User: What surface of the target does this nanobody cover?

Expert: It covers one face of a helix and the loop preceding it, on a reactive intermediate/imine deaminase from unclassified Betaproteobacteria. All structures and binding effects here are computed, not measured.

User: These are the sequences, numbered sequentially rather than by an antibody scheme.

Target: MIPVDPHTGERLHGTLTSEAHVIFGNLKLLLEAAGSSLDRLVQVHALIYDSIEYDVLNRVYRQYVANGPPARTVWSAQIEAGFKVQLDVIAAA

Starting nanobody: QVQLVESGGGLVQAGGSLRLSCAASGFSISTDRVYWYRQAPGKEREWVAAIDGSGSYTEYADSVKGRFTISRDNAKNTVYLQMNSLKPEDTAVYYCYVQYRGAYWGQGTQVTVSA

Structure prediction before any mutation:
Amino acid sequence: MIPVDPHTGERLHGTLTSEAHVIFGNLKLLLEAAGSSLDRLVQVHALIYDSIEYDVLNRVYRQYVANGPPARTVWSAQIEAGFKVQLDVIAAA
Amino acid sequence: QVQLVESGGGLVQAGGSLRLSCAASGFSISTDRVYWYRQAPGKEREWVAAIDGSGSYTEYADSVKGRFTISRDNAKNTVYLQMNSLKPEDTAVYYCYVQYRGAYWGQGTQVTVSA
Repeated sequence: MIPVDPHTGERLHGTLTSEAHVIFGNLKLLLEAAGSSLDRLVQVHALIYDSIEYDVLNRVYRQYVANGPPARTVWSAQIEAGFKVQLDVIAAA
Repeated sequence: QVQLVESGGGLVQAGGSLRLSCAASGFSISTDRVYWYRQAPGKEREWVAAIDGSGSYTEYADSVKGRFTISRDNAKNTVYLQMNSLKPEDTAVYYCYVQYRGAYWGQGTQVTVSA
């Protein structure tokens, strides 16, 4: 998942912090519509555009993923459209 | 229904100041992270600033850091963007955005900074 407006698909570029908050907000909406929640995450796969911002990712991440943390992998890579962060998740139903 | 209404835009000379307001209705903004974005003609929307629900954490794009200040007044259910030392490159439509049980935008308010 990349930081987009879930209704229009409009790209919402920013800092890694702002992009991550948009993504987590969208994940929360998506999971709740599916009868799940952020508390039911089992796996998180994170891409960040630059490993120097690893601590920035962690600061946002722990605001949303506090209880029984999922398995997490963090990679550094160029992300589509020049985004600074992408999250892909698996959650229990 | 959830609604956001921006106001306070206008025409100002470079070096001037404006204060934008984002008034929320249909929900309490007091616990929500609120963002300001802007969009200049022919460009994608660009993030400007954000404030968390507590008001204690704020963040700014590098292009506005030190000149803009985001704040909230929960009694008025409103978020503000104080814009100082305005430059022509700050000319854009400014939008507030919130992810309260959905993705909601205001209608936008035009800011025009003349040289």

What does swapping the binder's Arg33 to Tyr, in CDR1, do?

Expert: It is predicted to be strongly deleterious. Arg33 rests against target His21, but the Tyr candidate has no reliable placement, and the contacts do not say why. The starting design remains the incumbent, the best so far.

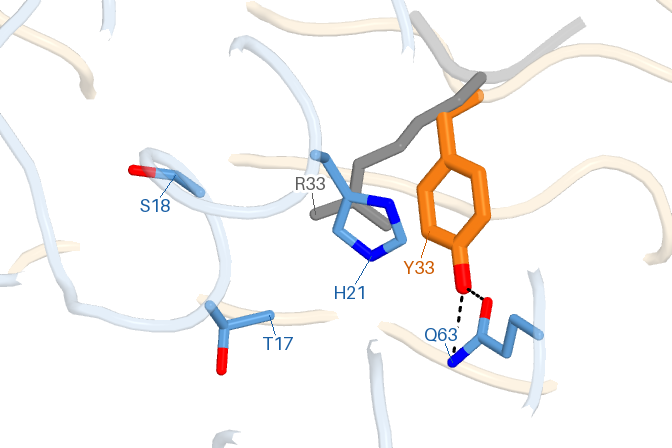
Arg33 to Tyr near target Thr17, Ser18, His21 and Gln63, with the old side chain gray, the new one orange and target residues blue. Here and below, any dashes link polar atoms that lie close in one sampled model; some don't hold up in repeat predictions, and the text doesn't count them.

User: And Tyr100 to Ser, in CDR3?

Expert: That is predicted to be neutral, so the incumbent stays. Tyr100 has no lasting contact and Ser only grazes target Leu29, suggesting that neither contributes much.

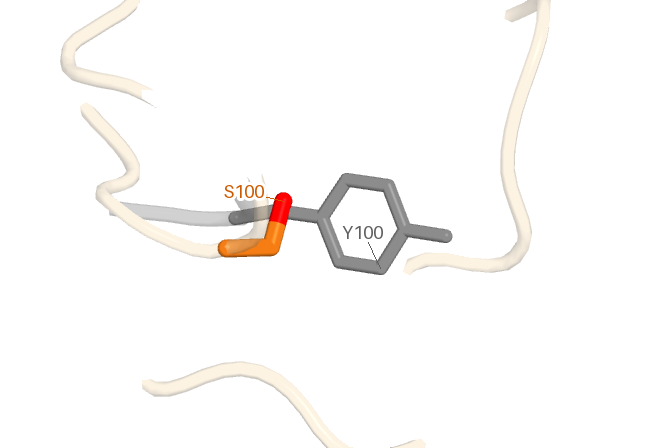
Tyr100 to Ser, with no target residue close enough to draw.

User: Glu59 to Tyr, in CDR2?

Expert: This candidate underperforms badly in silico. Glu59 hydrogen-bonds to target Thr15 and lies against both it and Thr17. With Tyr the pose becomes uncertain, perhaps because a ring cannot replace a carboxylate beside these small polar residues.

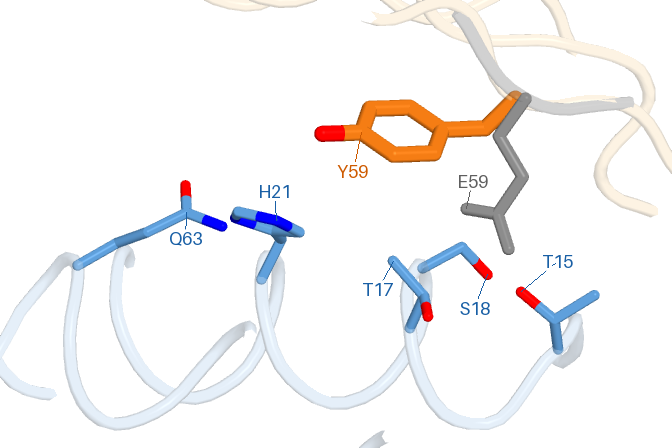
Glu59 to Tyr, laid onto the earlier pose, near target Thr15, Thr17 and Ser18.

User: What about Tyr35 to Trp, in CDR1?

Expert: It is predicted to be tolerated, without displacing the incumbent. Trp keeps Tyr's contact with target Val22, reaches His21 and hydrogen-bonds to Ser18. There seems to be room for a larger ring, but no reward.

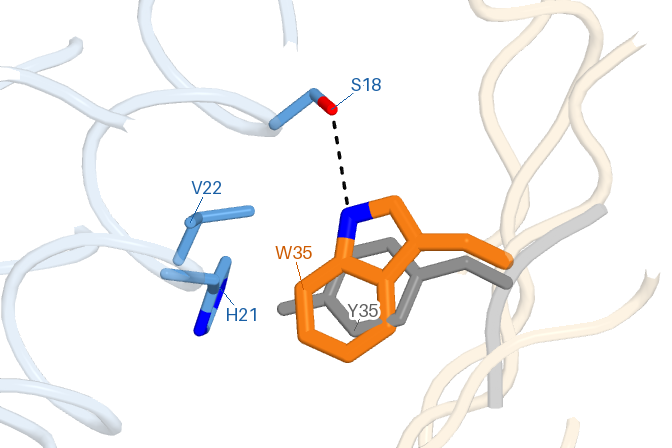
Tyr35 to Trp beside target Ser18, His21 and Val22.

User: Suppose Thr31 to Asp in CDR1 comes with Gln99 to Asn and Tyr100 to Phe in CDR3.

Expert: The combination is predicted to be beneficial and becomes the incumbent. Neither residue at 31 engages the target steadily. Asn99 preserves Gln's hydrogen bonds to target Asn26 and the Val22 backbone, and its contact with Gly25, though it no longer leans on Val22. Phe100 newly meets target Lys28, through packing and a backbone hydrogen bond, while binder Tyr35 gains a bond to the Val22 backbone. This candidate alone cannot apportion the credit.

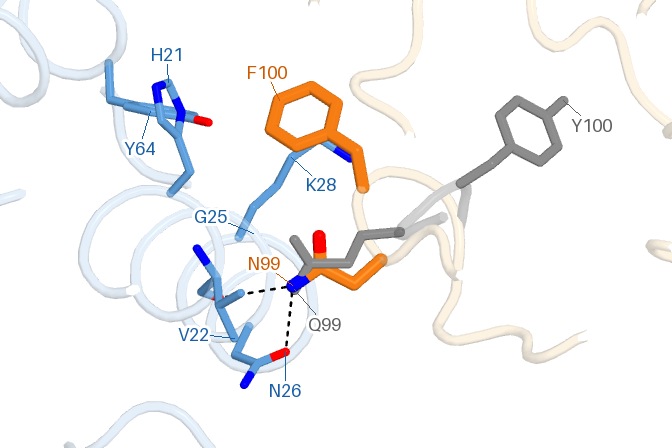
Gln99 to Asn and Tyr100 to Phe near target Val22, Gly25, Asn26 and Lys28.

User: What if Asn99 goes back to Gln?

Expert: It is predicted to bind worse, so Asn stays. Gln makes the same contacts, but the Tyr35 and Phe100 hydrogen bonds disappear, even as binder Glu44 picks up target Arg11 and His13. The shorter amide probably seats its neighbors better against the helix.

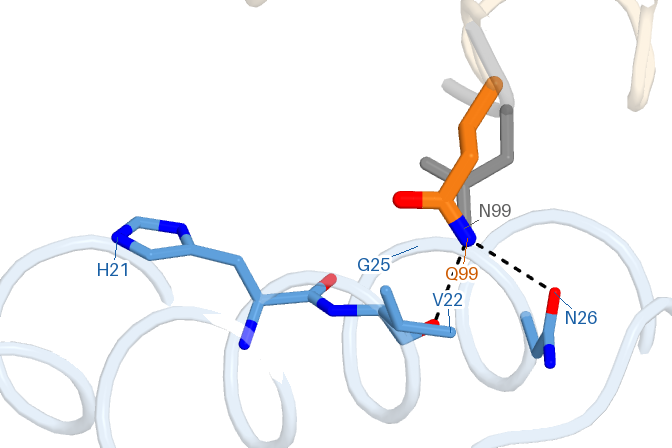
Asn99 to Gln beside target His21, Val22, Gly25 and Asn26.

User: Gly102 to Ile, in CDR3?

Expert: The swap is predicted to be severely damaging. Gly102 just brushes target Leu29, and with Ile no dependable pose emerges. A branched side chain may crowd this spot or restrict the loop's backbone.

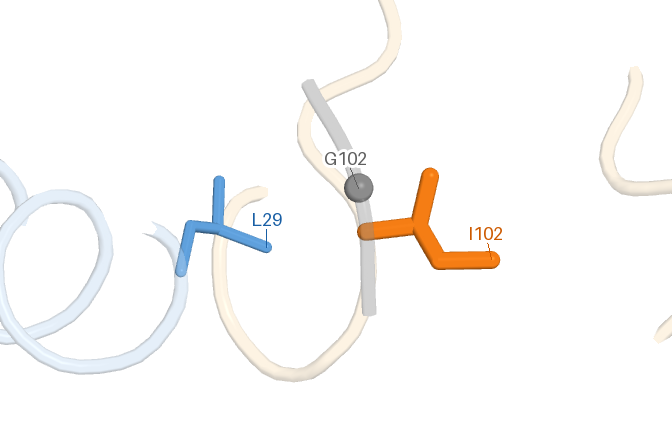
Gly102 to Ile beside target Leu29.

User: How does Arg33 to Thr fare?

Expert: It underperforms the incumbent in silico. Thr keeps the contact with target His21 and adds a hydrogen bond to it, so the contacts leave the decline unexplained.

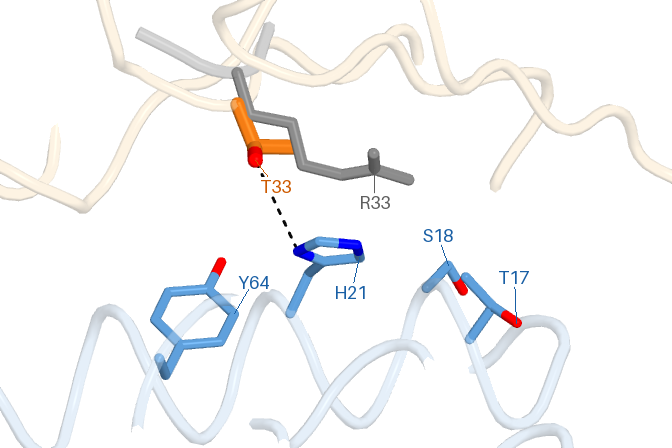
Arg33 to Thr near target Thr17, Ser18, His21 and Tyr64.

User: Tyr35 to Phe, Asn99 to Ile and Phe100 to Pro together?

Expert: These are predicted to be deleterious as a set. Phe35 touches target Ser18, His21 and Val22, Ile99 shifts to His21 and Val22, and Pro100 still meets Lys28. However, all these positions lose their hydrogen bonds. New bonds elsewhere, to target His13 and Gln63, apparently do not compensate, though no single swap can be blamed.

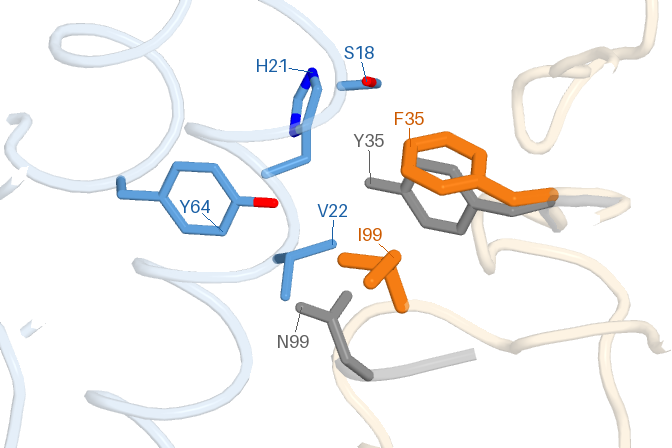
Asn99 to Ile and Tyr35 to Phe near target Ser18, His21 and Val22, with the old binder laid onto the new pose.

User: And Arg33 to Tyr with Asn99 to Gln, plus Gly53 to Ala in CDR2?

Expert: This candidate is predicted to bind far worse. Gly53 has no stable contact to lose, while Arg33 and Asn99 sit on the target helix. The new complex is too uncertain to read. Both the Tyr and Gln swaps have already fared poorly alone, so Ala's part is unknown.

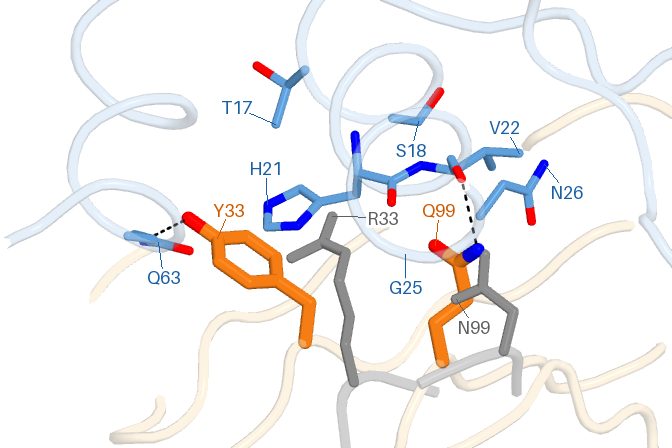
Asn99 to Gln and Arg33 to Tyr near target His21, Val22, Gly25 and Asn26.

User: Tyr97 to Phe, in CDR3?

Expert: It outperforms in silico and becomes the incumbent. Either ring lies against target Leu12. With Phe, binder Ala103 gains a backbone hydrogen bond to target His7, and framework Trp105 settles against target Asp5. Removing the hydroxyl may let the target's loop nestle closer.

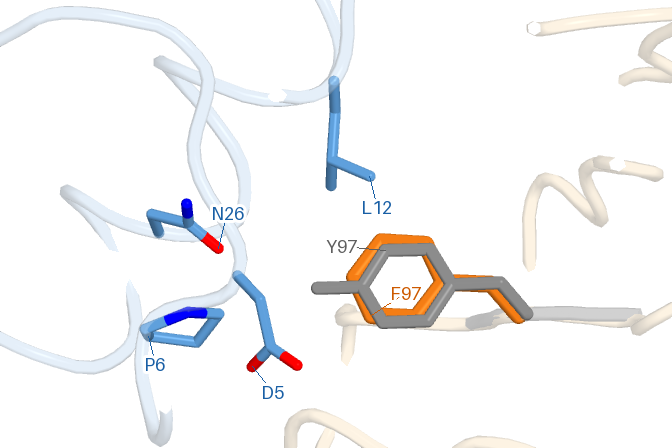
Tyr97 to Phe near target Asp5, Pro6, Leu12 and Asn26.

User: What about Arg33 to Leu and Glu59 to Asn, with Ala103 to Glu in CDR3?

Expert: Together they are predicted to be highly damaging. The original residues touch target His21, Thr15 and Thr17, and Pro6 and His7, respectively. The candidate finds no convincing pose, and the cause could lie at any of these sites.

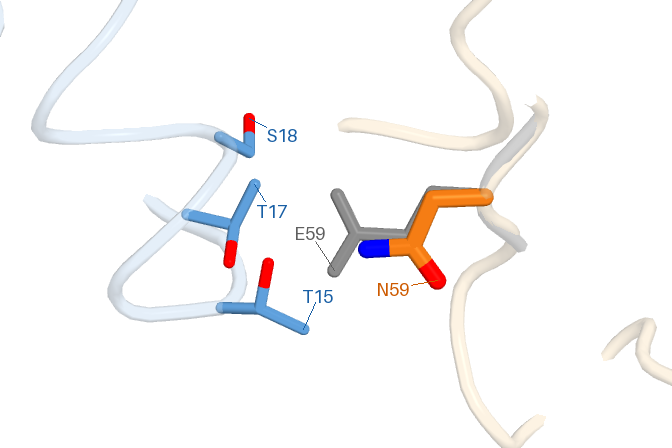
Glu59 to Asn, laid onto the earlier pose, near target Thr15, Thr17 and Ser18.

User: Glu59 to Thr by itself?

Expert: It underperforms heavily in silico, with no trustworthy placement. Thr can form hydrogen bonds, but may lack the reach or charge that suits Glu to target Thr15.

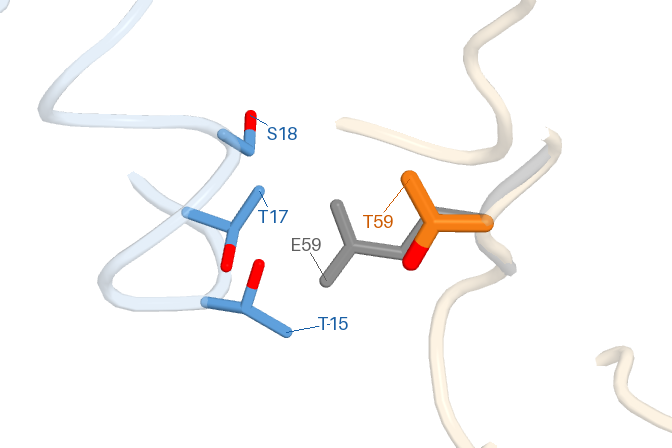
Glu59 to Thr, laid onto the earlier pose, near target Thr15, Thr17 and Ser18.

User: What does Arg33 to Tyr do in the current incumbent?

Expert: Here it is predicted to be advantageous, and it is carried forward. Tyr lies against target His21 as Arg does, while binder Phe97 loses touch with target Leu12. An aromatic ring can pair well with histidine, but the contacts do not explain the reversal. Both earlier Tyr33 candidates have Gln99 and Tyr97, so the benefit may depend on the CDR3 swaps.

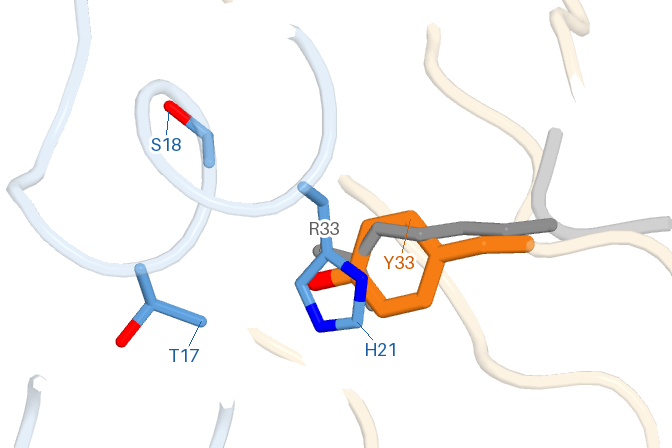
Arg33 to Tyr beside target Thr17, Ser18 and His21.

User: Ala103 to Leu?

Expert: That is predicted to be strongly deleterious. Ala103 tucks against target Pro6 and His7, with a backbone hydrogen bond to the latter. Leu leaves the pose unresolved, plausibly because it is too bulky for so close an approach.

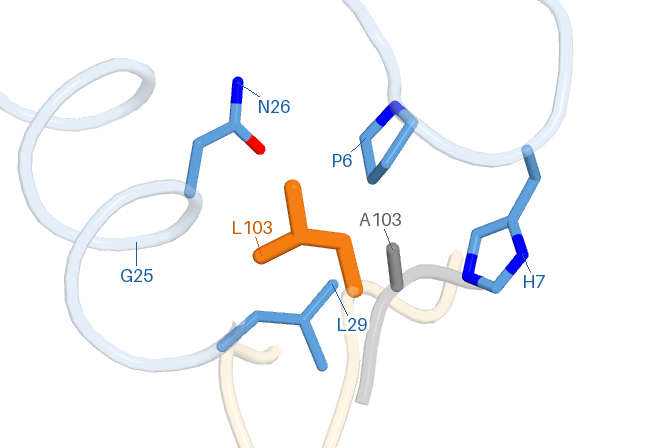
Ala103 to Leu near target Pro6, His7, Asn26 and Leu29.

User: Tyr57 to His, in CDR2?

Expert: It is predicted to bind much worse. Tyr57 rests on target Thr17, whereas His holds no steady contact, although binder Phe97 regains target Leu12. The smaller, more polar ring probably covers the threonine poorly.

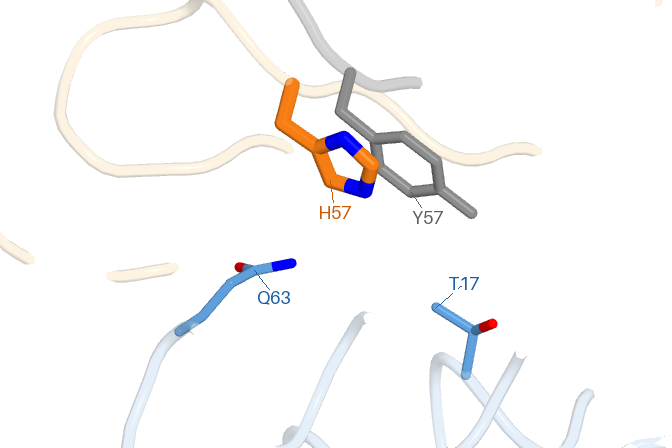
Tyr57 to His near target Thr17 and Gln63.

User: Phe100 to Asp?

Expert: In silico, it underperforms by a wide margin. Phe lies along target Lys28 and bonds to it through the backbone, while Asp only skims Lys28 and Tyr64, forming no salt bridge. Binder Tyr35 and Ala103 also lose hydrogen bonds to target His21 and His7, despite small packing gains elsewhere. In this setting, the lysine's hydrocarbon stem seems to suit a nonpolar partner.

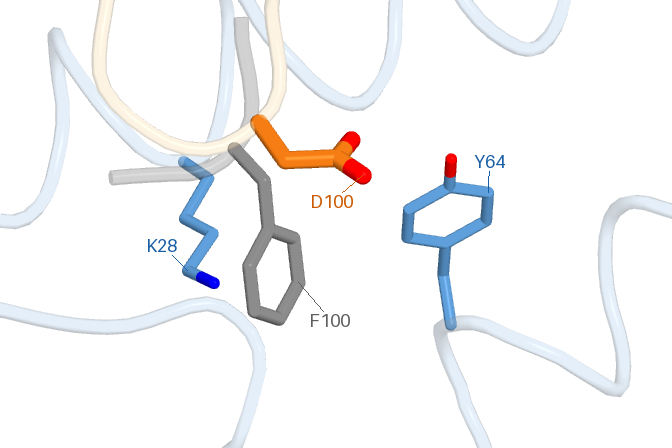
Phe100 to Asp near target Lys28 and Tyr64.

User: And Tyr33 to Asp, Tyr57 to Ser and Ala103 to Leu together?

Expert: They are predicted to be very damaging. The swaps remove the rings facing target His21 and Thr17 and add bulk beside Pro6 and His7, and no credible pose results. Leu103 does comparable harm alone, so the other effects cannot be separated.

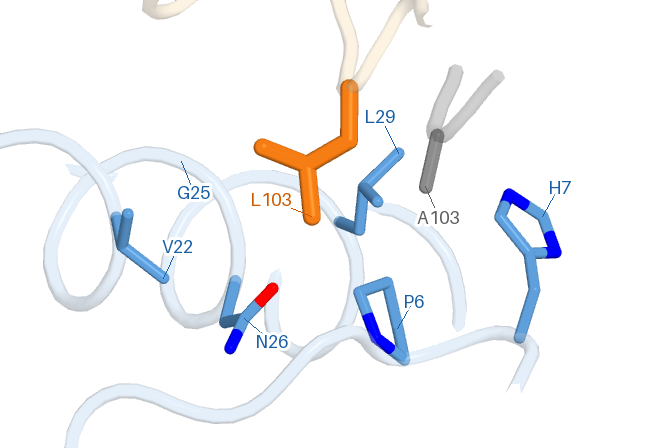
Ala103 to Leu near target Pro6, His7, Asn26 and Leu29.

User: Which design comes out best?

Expert: The one carrying Thr31 to Asp, Arg33 to Tyr, Tyr97 to Phe, Gln99 to Asn and Tyr100 to Phe. It is predicted to bind far better than the start, with a confidently modelled interface.

Its sequence: QVQLVESGGGLVQAGGSLRLSCAASGFSISDDYVYWYRQAPGKEREWVAAIDGSGSYTEYADSVKGRFTISRDNAKNTVYLQMNSLKPEDTAVYYCFVNFRGAYWGQGTQVTVSA

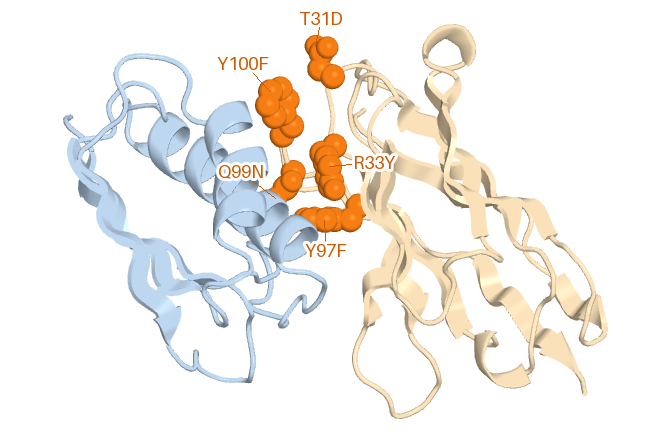
The final complex, with the target pale blue, the binder pale orange and side chains that differ from the start as orange spheres.

User: So what does this target want from a binder?

Expert: Along the helix, the predictions favor aromatic rings: binder Tyr57 on target Thr17, Tyr35 on His21 and Val22, Phe100 on Lys28 and, given the revised CDR3, Tyr33 on His21. They also favor well-placed polar groups, with binder Glu59 bonding to target Thr15 and the short Asn99 to Asn26 and the Val22 backbone.

At the target's loop, they favor Phe over Tyr at binder position 97 and a small Ala103 against Pro6 and His7. The binder's framework supplies further contacts, untested by swaps: Tyr37 and Trp105 cover target Leu12, Trp47 spans Gly14, Thr15 and Ser18, and Arg45 forms a salt bridge with Glu10.

The predictions argue against bulk at binder positions 102 and 103, Asp at 100, His at 57, replacing Glu59, and trading the hydrogen bonds along the helix for purely nonpolar contact.